The starting design was a 77-residue minibinder that laid two helices across the β-strands of its target, a DUF4446 domain-containing protein from the Parcubacteria group, and paired a strand of its own with one of them.

Target sequence: MISFFNQNKKSPAAVSKESVKRIEQLEKKVLELSTRLEKLQLGMKKALVKVGVVRFNPFHETGGDQSFAIALLDEYNTGFVLMSHYMKDHNRVYAKPVVKGVSEYMLSEEEKEAMRKAMNPVRNSQE

Starting binder sequence: DEVVKIDFEDPEEIKAAKEALSKIDDDTLRRAIRALKDVPPEMSPDEIAFLLGYAARHVRTNGQPLEIEVKPPKDDD

This is the structural model for those sequences.
Amino acid sequence: MISFFNQNKKSPAAVSKESVKRIEQLEKKVLELSTRLEKLQLGMKKALVKVGVVRFNPFHETGGDQSFAIALLDEYNTGFVLMSHYMKDHNRVYAKPVVKGVSEYMLSEEEKEAMRKAMNPVRNSQE
Amino acid sequence: DEVVKIDFEDPEEIKAAKEALSKIDDDTLRRAIRALKDVPPEMSPDEIAFLLGYAARHVRTNGQPLEIEVKPPKDDD
């Protein structure tokens, strides 16, 4: 039978103090990491993660498409649609708000198409 | 409607636009700029990114349409 004094090799006070400080440090780090994670999760929910782009040439000029419409939406289809009209020496840019897939402002056909592409990304080889 | 003229050389506007760009997912922003490659012949990728950030900030703050006139870049001194 080999039952000895179980366990008086540890210094209870030294182990307790060192363990308590270590636990407190870990708890502080866990809280800090949890706070950072929560902020990241909230940012991801509101981040603009959907995009649709339409390029066009409103005057059928040579030189290709120089105007564009782009929709940028979050997971709730809230964000904006932006139209850039190229003029010879500048761009005229219009941005319109979108809330839950709907804009209170009239959208051009190109803006509507950008919205459709952002909300329904196409998997096929054709555009 | 009123046209808002943006001073892209204003340090406060630049700072605000960069902060608003953090609200756009990085992969999404990269895809947007790639899709617009060679489309706006007078706008660099950085200018496109700033426009997107500025529009994102404006919509979040005001919920109103924004019209912007982009000044032509001057490459010759």
């Amino acid at each position: 039978m080999i039952s000895f004094f179980n366990q008086n090799k540890k210094s209870p006070a030294a182990v307790s103090k060192e363990s308590v400080k270590r636990i407190e440090q870990l708890e502080k780090k866990v809280l800090e990491l949890s706070t950072r994670l929560e902020k990241l999760q909230l940012g991801m929910k509101k981040a603009l993660v959907k995009v649709g782009v339409v390029r066009f040439n409103p005057f059928h000029e040579t030189g290709g498409d120089q105007s564009f419409a782009i929709a940028l939406l979050d997971e709730y289809n809230t964000g904006f649609v932006l139209m850039s009209h190229y003029m010879k020496d500048h761009n005229r840019v219009y941005a319109k708000p979108v809330v839950k897939g709907v804009s209170e402002y009239m959208l051009s056909e190109e803006e509507k198409e950008a919205m459709r592409k952002a909300m329904n990304p196409v998997r096929n080889s054709q555009e | 409607d009123e046209v808002v003229k943006i001073d892209f050389e204003d340090p406060e506007e630049i700072k605000a636009a960069k902060e608003a760009l953090s609200k756009i997912d990085d992969d999404t922003l990269r895809r947007a700029i790639r899709a617009l490659k060679d489309v706006p012949p007078e706008m660099s990728p950085d200018e496109i990114a700033f426009l997107l950030g500025y529009a994102a900030r404006h919509v979040r703050t005001n919920g109103q349409p924004l019209e912007i006139e982009v000044k032509p870049p001057k490459d010759d001194d």

Binder helices 2 and 3 covered a hydrophobic surface that included target V51, V53, F68, I70, L72 and F80. Binder L66, I68 and V70 formed backbone hydrogen bonds with target A95, V93 and N91. All structures and binding changes described here were predicted computationally, not observed. Substitutions were made in the binder, and each mutant was compared with the working design, the best up to that point.

The first mutant, E67V/V70R, replaced a glutamate that bonded to target R92 and Y94 and a valine resting on target N91. Its rank was essentially unchanged, and it was not kept. V67 still touched both partners without the polar bonds, and R70 retained its backbone pairing, suggesting that the salt bridge to target R92 was dispensable.

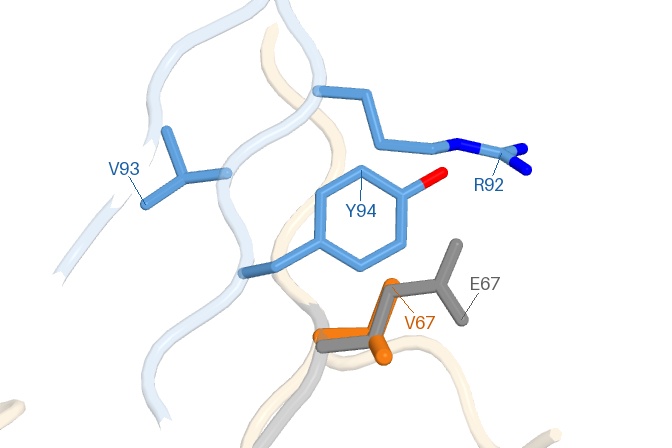
E67V beside target R92 and Y94, with the old side chain gray, the new one orange and target residues blue. Dashes in these pictures mark polar contacts in a single prediction; a bond that most other predictions lack is treated as absent in the text.

In L36F/L51F/Q64H/V70A, the original L36 lay against target V53 and F68 and V70 against target N91, while L51 and Q64 made marginal contact. The mutant ranked far worse. It could not be placed reliably, possibly because the phenylalanines crowded the helical face, although no substitution was isolated.

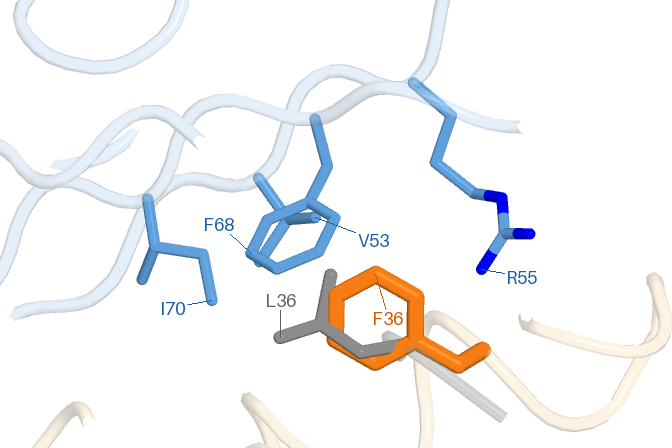
L36F among target V53, R55, F68 and I70.

L52F/E69P changed a leucine touching target I70 and L72 and a glutamate touching target H90. The predicted effect was negative. F52 additionally reached target L82, but P69 made no lasting contact. Proline restricts the backbone and may have distorted the binder strand.

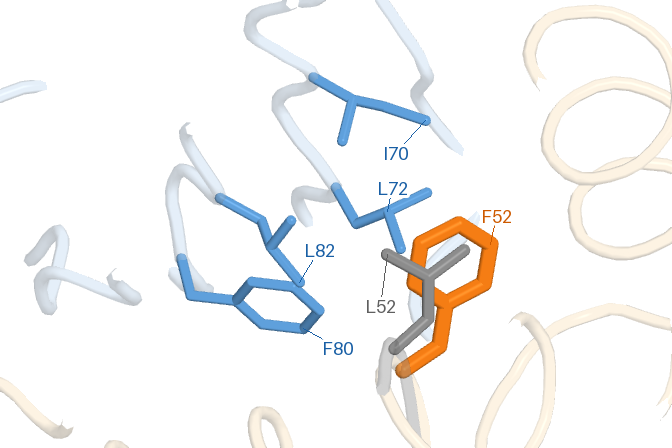
L52F with target I70, L72, F80 and L82.

L36A/H58M/L66V/E67R altered the leucine over target V53 and F68, a histidine without a regular partner, and strand residues facing target A95, R92 and Y94. It underperformed in silico. V66 kept its backbone bond, but A36 lost target V53 and R67 lost target R92. Reduced hydrophobic coverage at position 36 was one plausible cause.

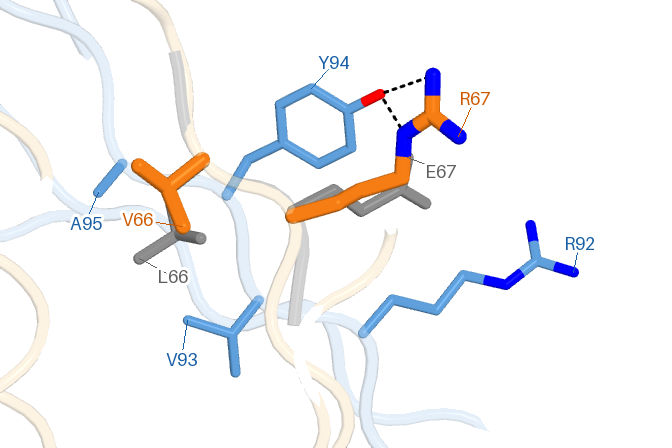
E67R and L66V alongside target R92 through A95.

A32E/L51D replaced an alanine that grazed target V51 and I70 and a leucine that grazed target L82 and V93. The calculation strongly disfavored it and gave no dependable binding arrangement. Both carboxylates would have faced nonpolar surroundings, where shedding water was probably too costly.

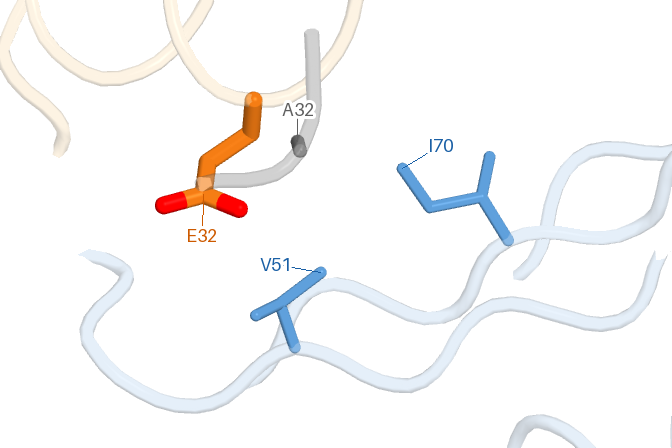
A32E superimposed on the earlier pose, near target V51 and I70.

I24A/L66P affected a side chain against target L48 and a backbone partner of target A95. The predicted effect was strongly negative, and the complex was not confidently modelled. Proline lacks the amide hydrogen used in strand pairing and alanine offers little packing surface, so either could have contributed.

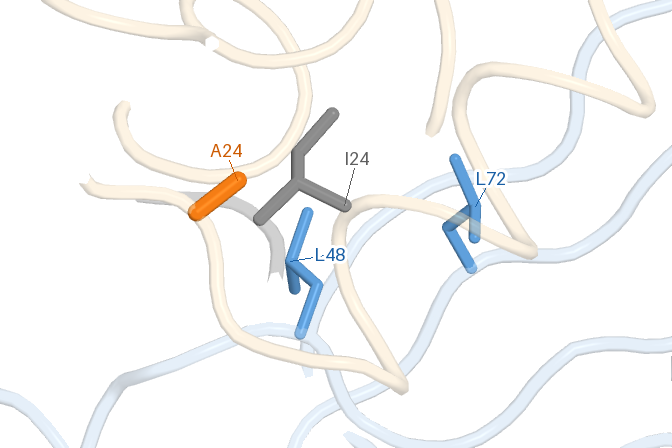
I24A overlaid on the earlier pose, with target L48 and L72.

In P41Y/L52P, the old proline had contacted target Q66 and Y86, and the leucine target I70 and L72. This mutant fell far below the working design in rank. Its position on the target was uncertain, plausibly because the new proline disrupted helix 3 and removed a hydrophobic anchor.

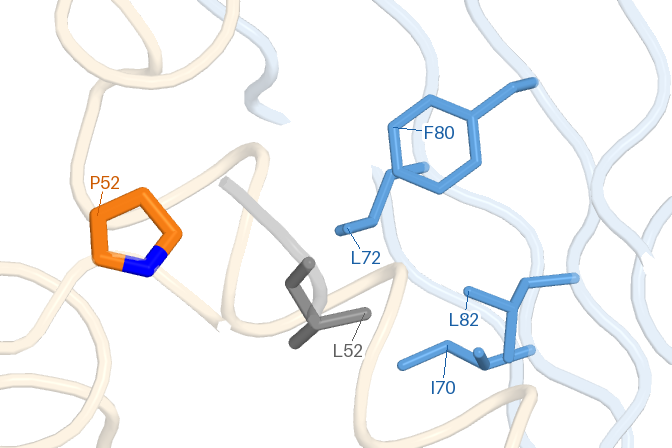
L52P mapped onto the earlier pose, facing target I70, L72, F80 and L82.

E42D/E67Q shortened a loop residue lying on target Y86 and neutralized the partner of target R92. The modelled interaction was about as strong as before. D42 hydrogen-bonded to target N91, and Q67 touched only target Y94. The salt bridge again seemed unnecessary, though new hydrogen bonds may have compensated.

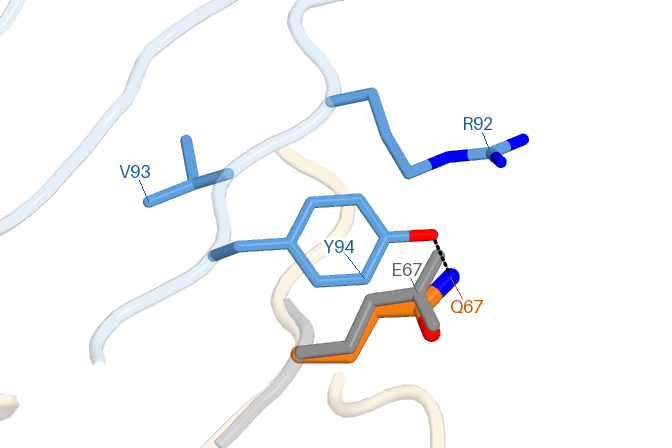
E67Q next to target R92, V93 and Y94.

K23F/V70L changed residues whose backbones bonded to target L48 and N91, respectively. It outperformed the starting sequence in silico and became the working design. Both backbone bonds persisted, while F23 reached target L42 and L70 reached target V93. Added nonpolar contact probably helped, but the two contributions could not be separated.

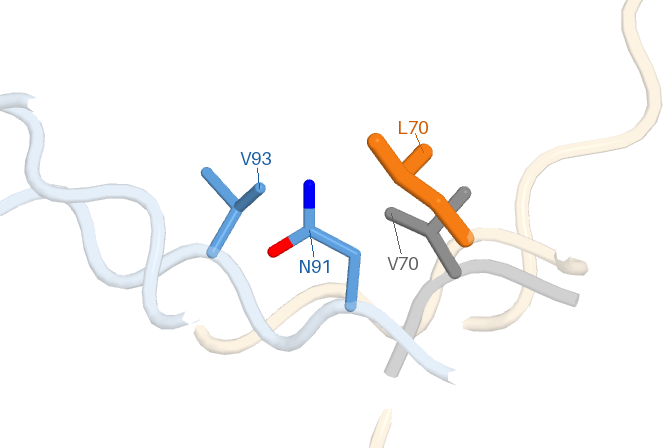
V70L beside target N91 and V93.

R60P/L66P replaced a helix 3 arginine, then contacting target K45 and K46, and the leucine paired with target A95. The modelled interaction became much weaker. P60 had no stable partner, P66 only brushed target A95, and binder L70 lost its backbone bond to target N91. The prolines likely disturbed the helix, the strand pairing or both.

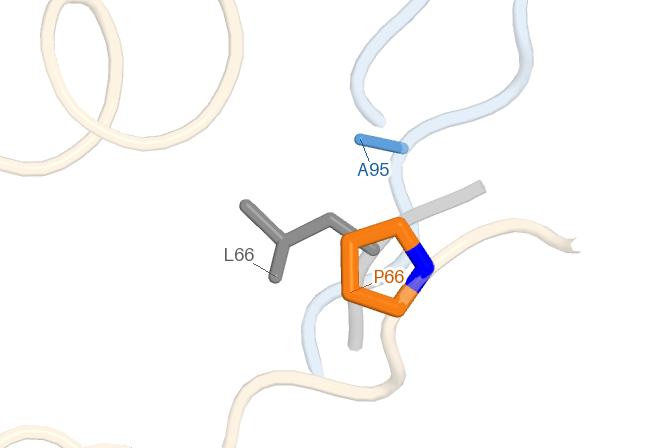
L66P opposite target A95.

A35Y/D38Y/V39T/E67M involved A35 on target V53, D38 near target R55, V39 on target R55 and F68, and the salt-bridging E67. The ranking hardly moved. Y35 covered target V51 and V53 and Y38 met target R55, whereas T39 disengaged and M67 kept only its packing against target Y94. Gains and losses may have cancelled.

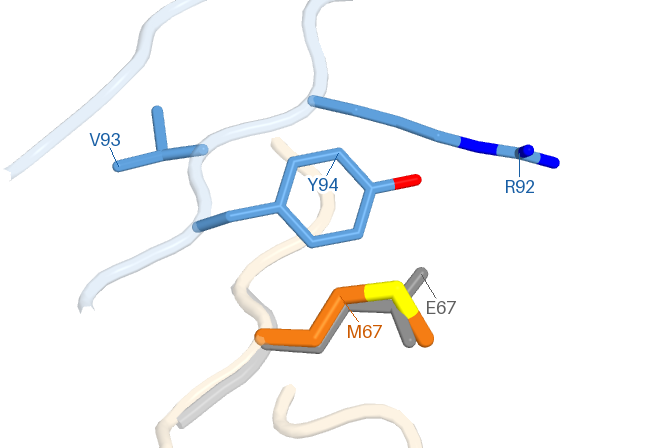
E67M with target R92, V93 and Y94.

V39I/L51I exchanged aliphatic residues touching target R55 and F68, and target V93, respectively. The predicted effect was neutral. Those contacts remained and I39 added target Q66, consistent with similar side chains filling similar roles.

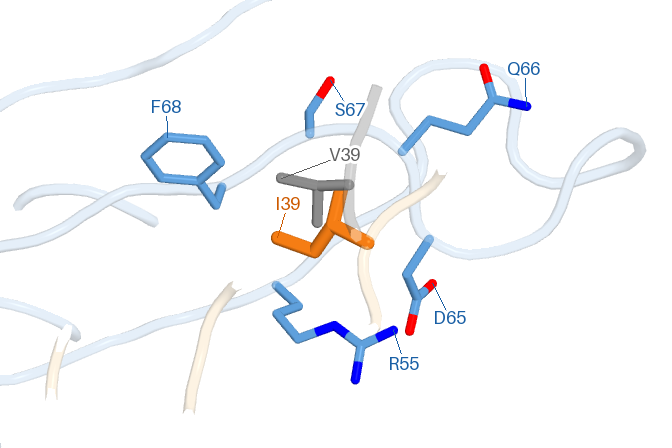
V39I near target R55, Q66 and F68.

P40K/L51M/L52R/P65Y replaced P40 on target Q66 and Y86, leucines on target V93 and L72, and P65 on target P97 and Y105. It was heavily disfavored by the calculation, which yielded no trustworthy placement. Burying R52 in the hydrophobic patch was a likely liability, and removing the prolines may also have loosened the loops.

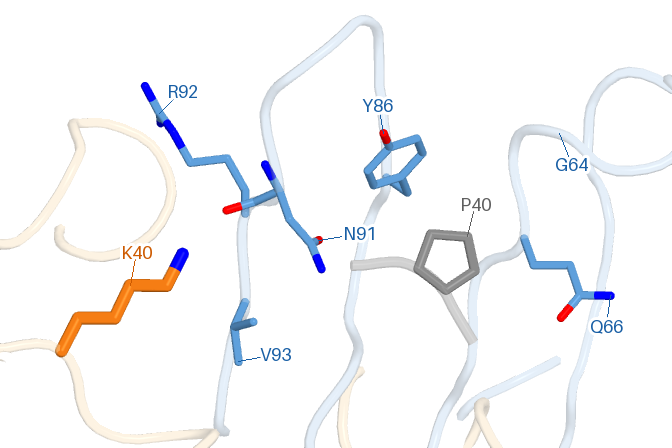
P40K placed on the earlier pose, near target Q66, Y86 and N91.

R31E/E67R reversed the charges of residues contacting target V51 and target R92 and Y94. The mutant ranked level with the working design. E31 still leaned on target V51 and R67 on target Y94, suggesting that neither site depended on a particular charge.

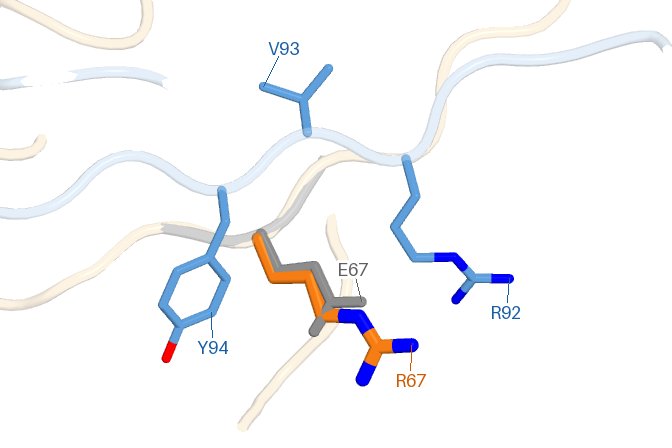
E67R beside target R92, V93 and Y94.

In A20G/D38E/V39G/A56F, A20 had lacked a consistent partner, D38 had skimmed target R55, V39 had touched target R55 and F68, and A56 target F80. The calculation favored this mutant, and it became the working design. F56 spanned target L48, G79 and F80, while the backbones of binder L36 and P40 gained hydrogen bonds to target R55. The ring may have filled spare space and G39 may have let the loop adjust, but neither was tested alone.

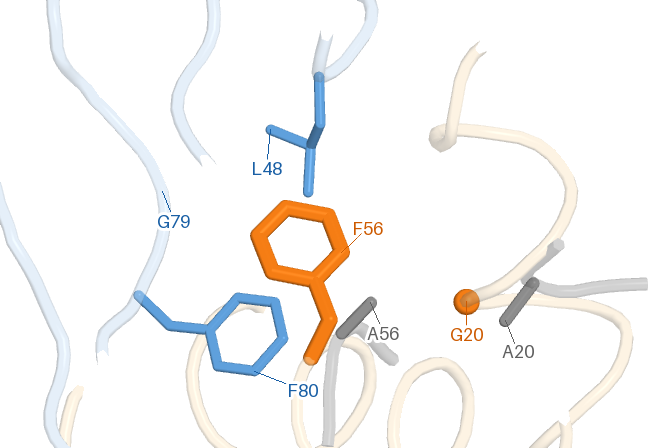
A56F and A20G, shown with target L48, G79 and F80.

T28L/A32Y/E38Y/L52V changed a threonine hydrogen-bonded to the target V49 backbone, two lightly contacting residues, and the leucine on target I70, L72 and F80. It ranked much worse. Y32 reached target V51 and V53, but L28 lacked the hydrogen bond, V52 scarcely met the target, and binder D25 lost its bond to target L48. Added bulk may have displaced helix 2 while valine left the hydrophobic patch underfilled.

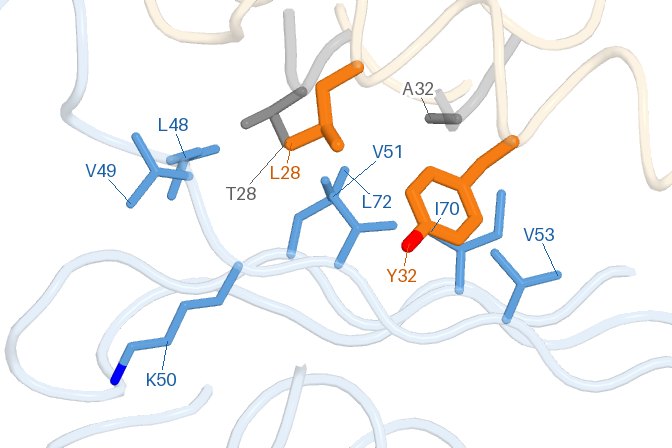
T28L and A32Y facing target L48, V49, V51 and V53.

E38Q/M43Q/L52F/E69A altered E38 near target R55, M43 on target F68, L52 in the hydrophobic patch and E69 on target R92. No appreciable change was predicted. F52 contacted target I70 and L72, A69 still touched target R92, and Q43 left target F68. This tolerance pointed toward proline as the problem in L52F/E69P, although the backgrounds differed.

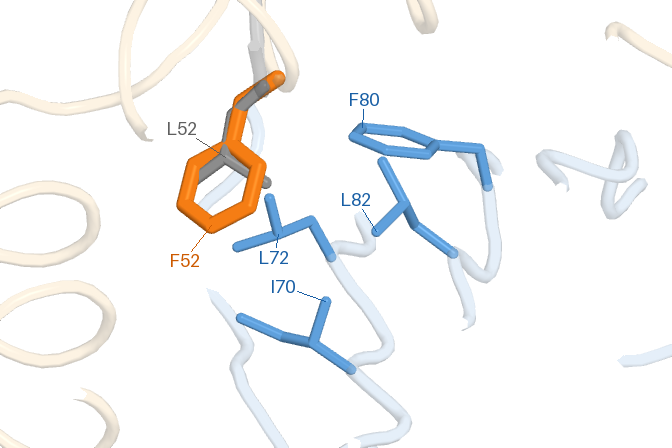
L52F amid target I70, L72, F80 and L82.

V59T/E67R replaced a valine against target F80, A95 and P97 and the glutamate paired with target R92. It performed comparably in silico and was not adopted. T59 lost target F80, which binder A55 picked up, perhaps in compensation. R67 sat near the like-charged target R92 with no evident penalty.

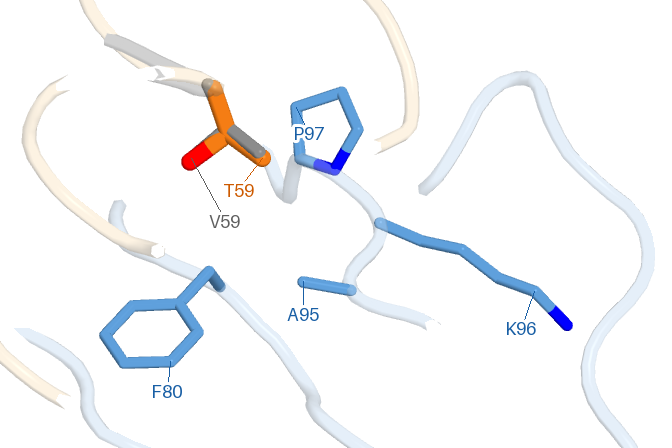
V59T with target F80, A95 and P97.

The best design overall carried A20G/K23F/D38E/V39G/A56F/V70L. It ranked far better than the start, and its interface was predicted with confidence.

Final binder sequence: DEVVKIDFEDPEEIKAAKEGLSFIDDDTLRRAIRALKEGPPEMSPDEIAFLLGYAFRHVRTNGQPLEIELKPPKDDD

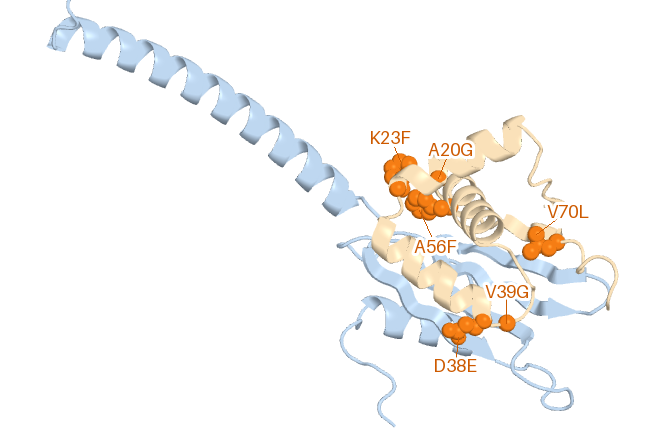
The final complex, with the target pale blue, the binder pale orange and side chains differing from the start as orange spheres.

Overall, the predictions favored a binder that covered the target's hydrophobic strands and secured both flanks with backbone hydrogen bonds. On one flank, binder positions 23 and 25 paired with target L48, supported by I24 and the T28 hydroxyl. On the other, positions 66, 68 and 70 paired with target A95, V93 and N91. Between them, the preferred binder face had a small residue at 32, leucine at 36, an aliphatic residue at 51, and leucine or phenylalanine at 52. Predicted gains accompanied larger hydrophobic side chains at 23, 56 and 70, always as part of combined substitutions, whereas positions 31, 38, 39 and 67 accepted varied chemistry. The calculations argued against charges at 32, 51 or 52, smaller side chains at 24, 36 or 52, and proline in helix 3 or the pairing strand.